Designing a minibinder against an IS200-like transposase domain

The target is a transposase IS200-like domain-containing protein from Verrucomicrobiota, possibly a single domain of it.

Target sequence: MARPPKIPNLLRPDQDTIYFLTICVQDRIPILNNQAVWNACLQTILEFDRWHVFAFILMPDHVHALVAPYDRDHSVSDFSRWFKVGVRKKVKADWRWQEGSFDRLLRHDESASEKWEYMRHNPVRAGLVQEASDWPYQIGLHQ

The starting binder has 79 residues: SEKIKEQEKILGEVMEMIQDMAKQFRDSGVSEEDIKKWVRTKLKQNVKYFELEDVVKNDKELDEDVDIIMDGVYNGNDQ

Computed backbone of the complex, before any changes:
Amino acid sequence: MARPPKIPNLLRPDQDTIYFLTICVQDRIPILNNQAVWNACLQTILEFDRWHVFAFILMPDHVHALVAPYDRDHSVSDFSRWFKVGVRKKVKADWRWQEGSFDRLLRHDESASEKWEYMRHNPVRAGLVQEASDWPYQIGLHQ
Amino acid sequence: SEKIKEQEKILGEVMEMIQDMAKQFRDSGVSEEDIKKWVRTKLKQNVKYFELEDVVKNDKELDEDVDIIMDGVYNGNDQ
């Protein structure tokens, strides 16, 4: 077996709770792909105690994440808002996030591991690197 | 019992997932102190979420499992 267990498959069986989330910089200005922003993203993610963050990738003008709440009382829009505030505060940003975010639930038949592989190849599709493993601004389940 | 064995399997899977993510935080430059705090928080939350209190009964057992994860991150083989 070469694939790790899917964390989403360990969540409660009666819930389809994994969100694919996209948060964009206002006007899509490509200013995010640097170490300071990456460190701010990681520190912000470390502070989230009500959410699983299974995968996260930082692109020049947006981020993608796979997330699930431990408690259905917390909305993904709250997660998005807290993430935005946390990152901006930590880098003392002079830029702004776009209002809102794109989110959707993964369907029951979607694999979080396969979705993460798709996300990891975003920098390759954008022509930023030749291999997904060369992109430094990513964290998530492998295999 | 079969219930306990299933819970121990789930706990092992949870700990592997947390360890994998912790190694990535380490490789990204997150401090060991911050990683240990995060590991403890996430393990505690997953024990509650998956109802594993029969196999992680108190803070002492939780901290033993945190130590196992942290040993894997800093003294284990990276795969």

The target site combines a hydrophobic patch (Leu42, Leu46, Ile139), exposed backbone around Phe48 and Asp49 beside Tyr70, and a loop carrying Leu10, Leu11 and Arg12. Two binder helices lie against it.

All structures and binding effects here are computed; no binder was made or tested. Each trial alters the incumbent, the best design so far, and substitutions carry forward only when they produce a new incumbent.

1. Q45K/Y49I changes the binder's second helix, where Gln45 hydrogen-bonds to the target's Asp49 backbone and Tyr70, and Tyr49 rests on target Leu11 and Arg12. Predicted binding is about the same. Lys45 keeps the backbone bond and Ile49 meets Tyr70, perhaps offsetting two lost hydrogen bonds to that ring.

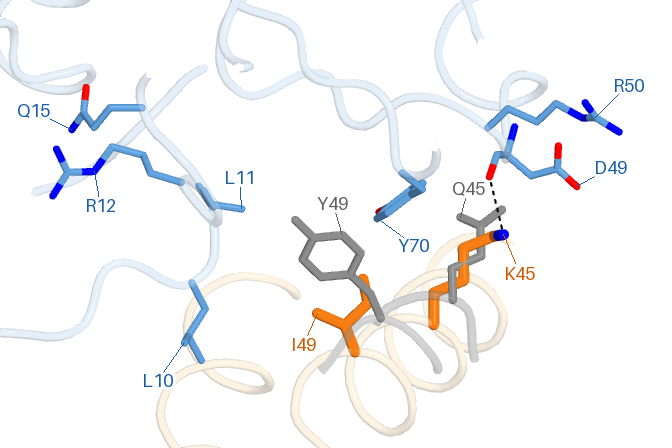
Q45K/Y49I near target Leu11, Arg12, Asp49 and Tyr70, with old side chains gray, new ones orange and target residues blue. Dashes in these pictures mark polar contacts in a single prediction; the text goes by what most predictions agree on, which may be fewer bonds.

2. Q45N shortens the binder amide that bridges target Asp49 and Tyr70. This leaves predicted binding essentially unchanged. Asn45 retains the backbone bond but only leans on Tyr70, suggesting that the second hydrogen bond is dispensable.

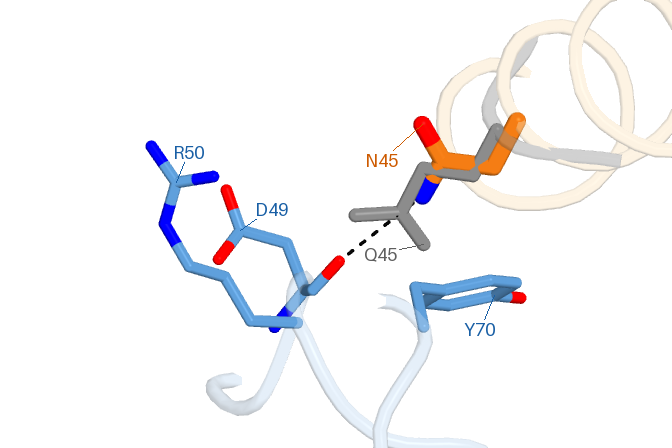
Q45N beside target Asp49, Arg50 and Tyr70.

3. E13L/Q24K alters the first helix, where Glu13 touches target Leu10, and Gln24 contacts target Ile139 and hydrogen-bonds to the Gly140 backbone. The pair is predicted to diminish binding. No reliable bound arrangement emerges, so contacts cannot explain the loss.

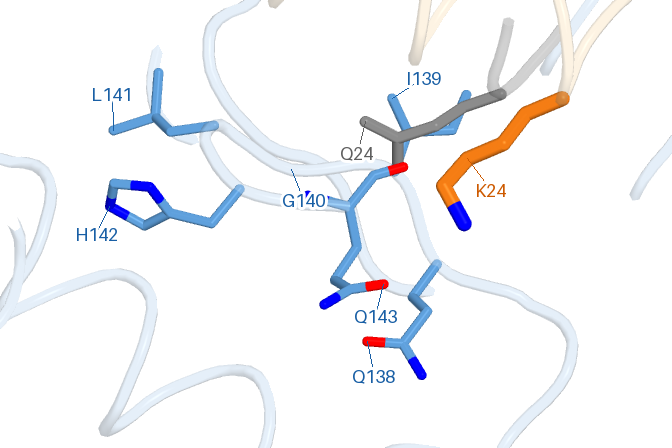
Q24K near target Ile139, Gly140 and His142.

4. K42L removes a second-helix lysine that hydrogen-bonds to the backbone of target Phe48 and Trp51. Modelled binding holds steady. The leucine merely grazes target His52 and Tyr70, so the lysine's bonds probably bring little net benefit.

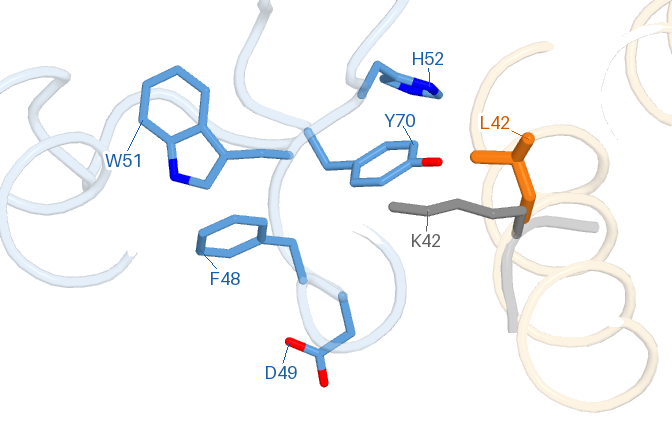
K42L among target Phe48, Trp51, His52 and Tyr70.

5. K42H/F50L replaces that lysine along with binder Phe50, which lies against target Leu10 and Leu11. Together they are predicted to boost binding greatly, giving a new incumbent. His42 keeps the bond to the target's Phe48 backbone and both packs against and hydrogen-bonds to Tyr70, while Leu50 retains Leu10. A ring with two polar nitrogens may suit this bridging role, though neither substitution is tested alone.

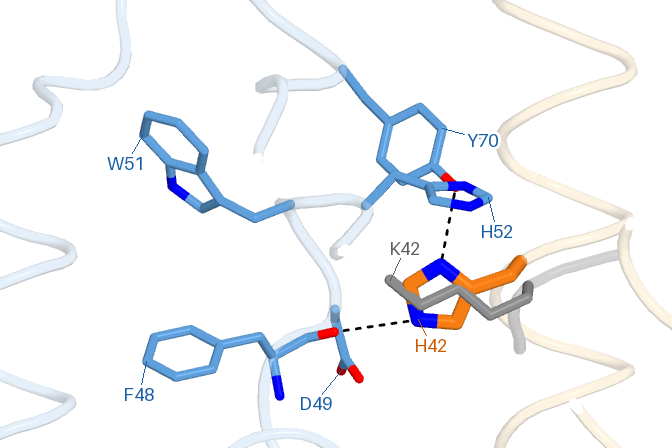
K42H with target Phe48, Trp51 and Tyr70.

6. E13R/F25W changes Glu13, now just brushing target Leu10, and first-helix Phe25, which covers target Leu42, Leu46 and Ile139. Predicted binding falls sharply. Trp25 adds target Ile45, but Arg13 finds no stable partner, and binder Tyr49 and Leu50 lose Arg12 and Leu10 in the target loop. Either the larger ring or the reversed charge could unsettle that end.

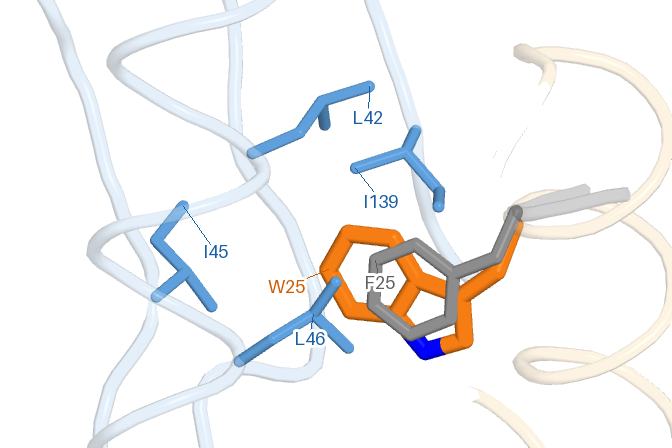
F25W against target Leu42, Ile45, Leu46 and Ile139.

7. H42S/Y49E exchanges the bridging histidine and Tyr49, which now lies on target Arg12 and Pro13. The combination is predicted to diminish binding severely. Ser42 scarcely reaches target Tyr70; Glu49 touches it, but binder Asn46 loses its hydrogen bond there. Serine seems too short to bridge, although the added charge may also matter.

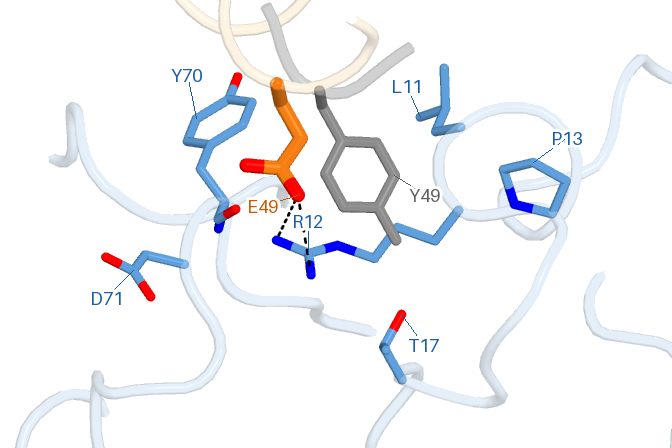
Y49E near target Arg12, Pro13 and Tyr70.

8. E13D/F25I shortens Glu13, at the edge of target Leu10, and replaces the Phe25 ring on the hydrophobic patch. Binding is expected to weaken. Asp13 only skims target Pro8, and Ile25 keeps just Leu46 of its three target partners. Poorer coverage of the patch is a plausible cause.

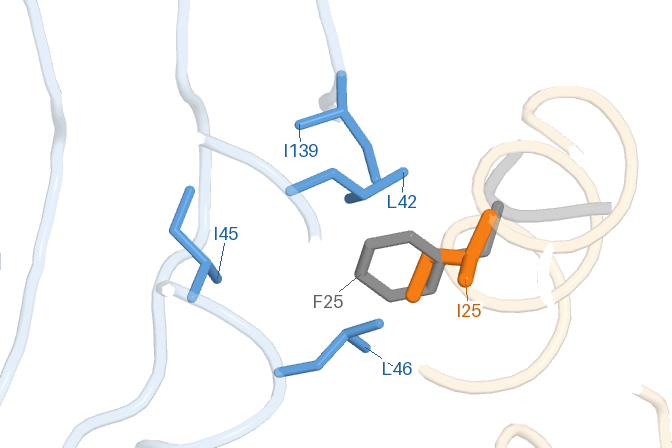
F25I facing target Leu42, Leu46 and Ile139.

9. S28H enlarges a first-helix serine that hardly reaches target Trp38 and Leu42. It is predicted to boost binding and joins the incumbent. His28 packs against both and hydrogen-bonds to target Trp38 and the Gln138 backbone. The ring probably helps by filling space while satisfying polar groups at the patch's rim.

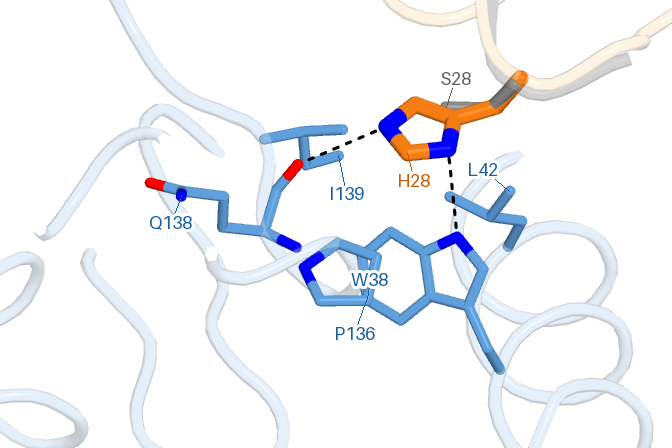
S28H beside target Trp38, Leu42 and Gln138.

10. Q45R/E51K replaces Gln45, still on target Asp49 and Tyr70, and loop residue Glu51, which forms a salt bridge with target Arg12. Little changes in predicted binding. Lys51 has no lasting contact, while Arg45 pairs with Asp49 but approaches the positive target Arg50. The electrostatic gains and losses may cancel.

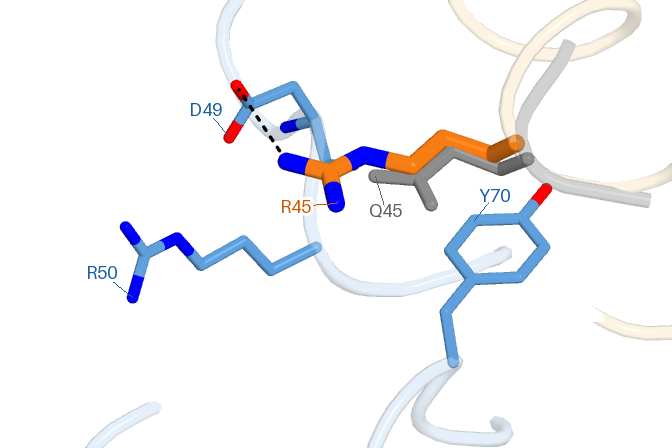
Q45R with target Asp49, Arg50 and Tyr70.

11. F25L/Q45E alters the ring on the hydrophobic patch and the amide bonded to the target's Asp49 backbone. The model predicts diminished binding. Leu25 loses target Leu42, and Glu45, lacking a side-chain hydrogen donor, loses the backbone bond. Either could contribute.

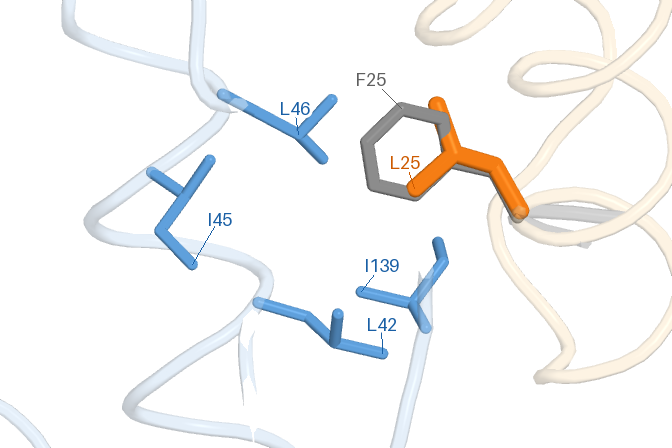
F25L against target Leu42, Leu46 and Ile139.

12. H28G/Y49M removes the His28 ring from target Trp38 and Gln138, and replaces Tyr49, now touching target Tyr70 and hydrogen-bonded to Arg12 and Gln15. Predicted binding declines. Met49 packs against target Leu11 and Tyr70, but both positions lose their hydrogen bonds. Glycine likely leaves the rim uncovered and may loosen the helix.

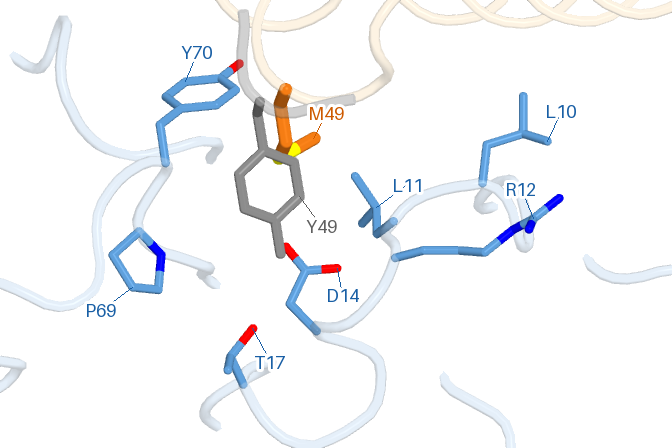
Y49M near target Leu11, Arg12 and Tyr70.

13. Q45M/Y49Q changes two binder residues that share target Tyr70 and between them hydrogen-bond to Asp49, Arg12 and Gln15. Computed binding stays level. Both replacements keep only the Tyr70 packing, which suggests that those bonds add little.

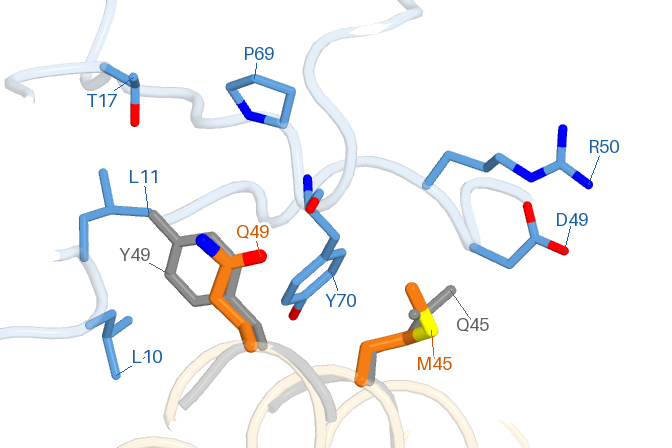
Q45M/Y49Q around target Asp49 and Tyr70.

14. H28I/Q45E replaces the histidine bonded to target Trp38 and Gln138, and the glutamine bonded to target Asp49. A large drop in binding is predicted. The binder shifts, with Ile28 touching only target Leu42 and Glu45 only Tyr70. Hydrophobic bulk apparently cannot replace the polar ring, though placing glutamate near Asp49 may share the blame.

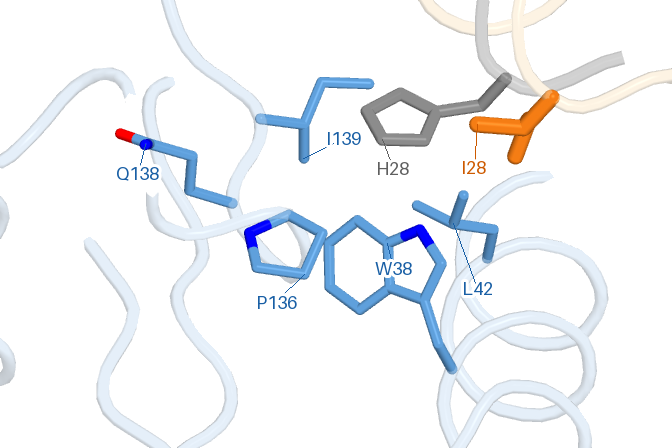
H28I beside target Trp38, Leu42 and Gln138.

15. V30M/D34A changes Val30, in the loop between the helices and touching target Leu46, and second-helix Asp34, which grazes target Gln43. The pair is predicted to boost binding and is carried forward. Met30 spans target Leu42, Gln43 and Leu46, while Ala34 lightly meets Leu46. Broader hydrophobic coverage is a likely reason, but removing a charge may also help.

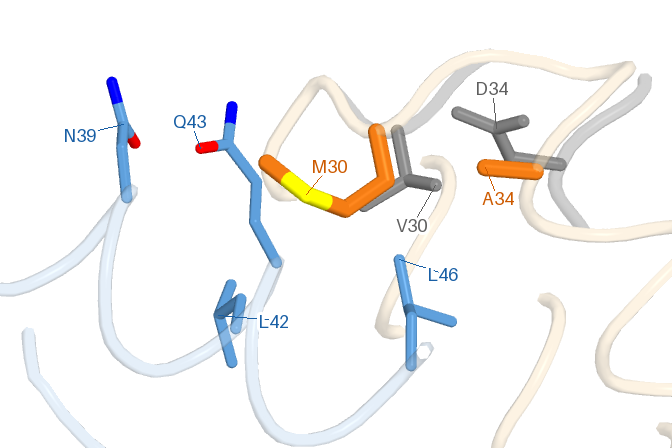
V30M/D34A along target Leu42, Gln43 and Leu46.

16. E13M/H42R replaces Glu13, resting on target Leu10, and the histidine linking target Phe48 and Tyr70. Modelled binding diminishes. Met13 makes no consistent contact, and Arg42 keeps the Phe48 bond but loses the one to Tyr70. Histidine's compact geometry may fit better, or the loss may come from position 13.

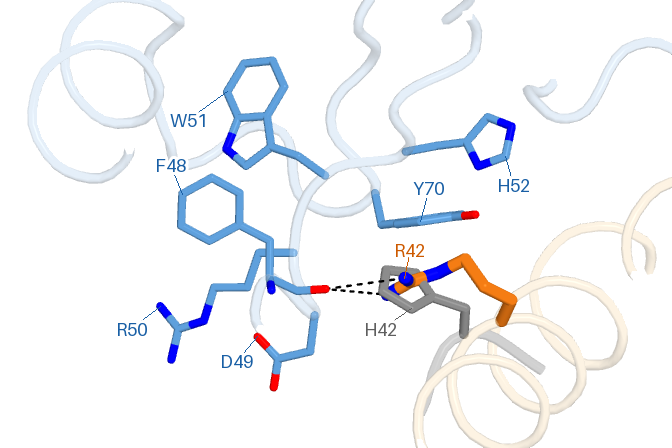
H42R among target Phe48, Asp49 and Tyr70.

17. N46W/L50V alters second-helix Asn46, hydrogen-bonded to target Tyr70, and Leu50, on target Leu10. The predicted effect is negligible. Trp46 contacts target Leu11, His52, Phe54 and Tyr70, but Val50 nearly leaves Leu10, and binder Asp20 and Met21 lose target Leu141. Gains on one helix seem to be paid for on the other.

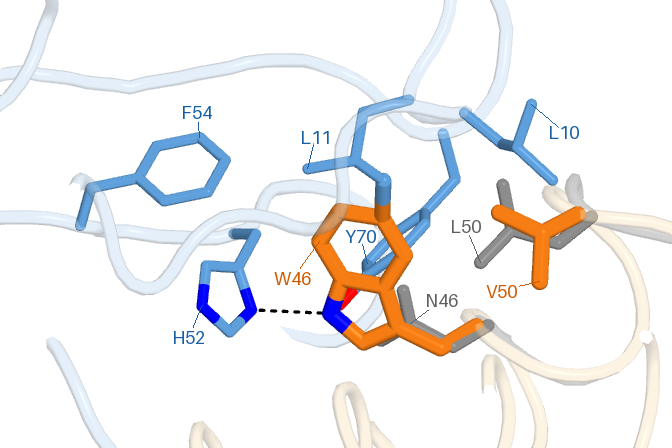
N46W/L50V with target Leu10, His52, Phe54 and Tyr70.

18. E13W/M30F puts aromatic rings in place of Glu13, on target Leu10, and Met30, on target Leu42, Gln43 and Leu46. This is predicted to diminish binding. Trp13 moves to target Leu11 and Phe30 keeps methionine's partners, but binder His28 loses its bond to target Gln138. Rigid bulk may disturb neighbouring contacts.

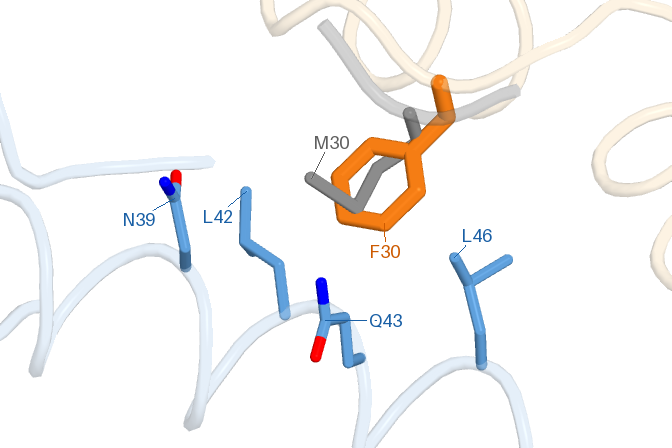
M30F along target Leu42, Gln43 and Leu46.

The best design is the incumbent from trial 15, carrying S28H/V30M/D34A/K42H/F50L. Its interface is confidently modelled, and it is predicted to bind far better than the start.

Final sequence: SEKIKEQEKILGEVMEMIQDMAKQFRDHGMSEEAIKKWVRTHLKQNVKYLELEDVVKNDKELDEDVDIIMDGVYNGNDQ

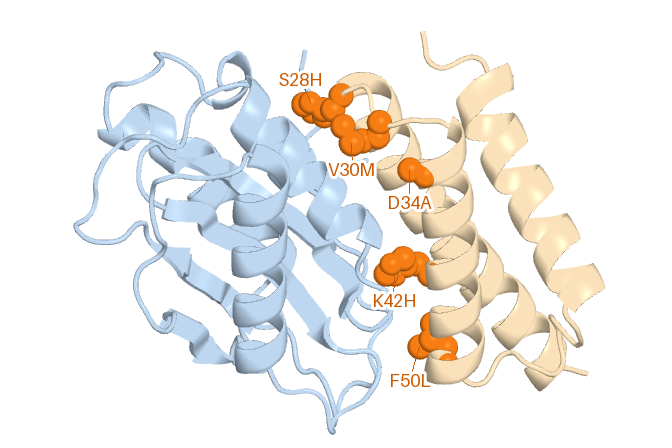
The final complex, with the target pale blue, the binder pale orange and the substituted side chains as orange spheres.

The predictions favor a binder that covers the target's hydrophobic patch and places polar rings at its borders. Binder Met21, Phe25 and a flexible Met30, introduced with Ala34, supply the cover. His28, the only gain traced to a single substitution, links target Trp38 and Gln138. His42, introduced with Leu50, links the target's Phe48 backbone and Tyr70. Binder positions 45 and 49 accept varied side chains.

The predictions disfavor replacing either histidine, resizing Phe25, putting phenylalanine at 30 or lysine at 24, and placing glutamate at 45 or 49. Every trial that replaces binder Glu13 also fares worse, despite its modest contact. All these cautions come from paired substitutions, so individual blame remains uncertain.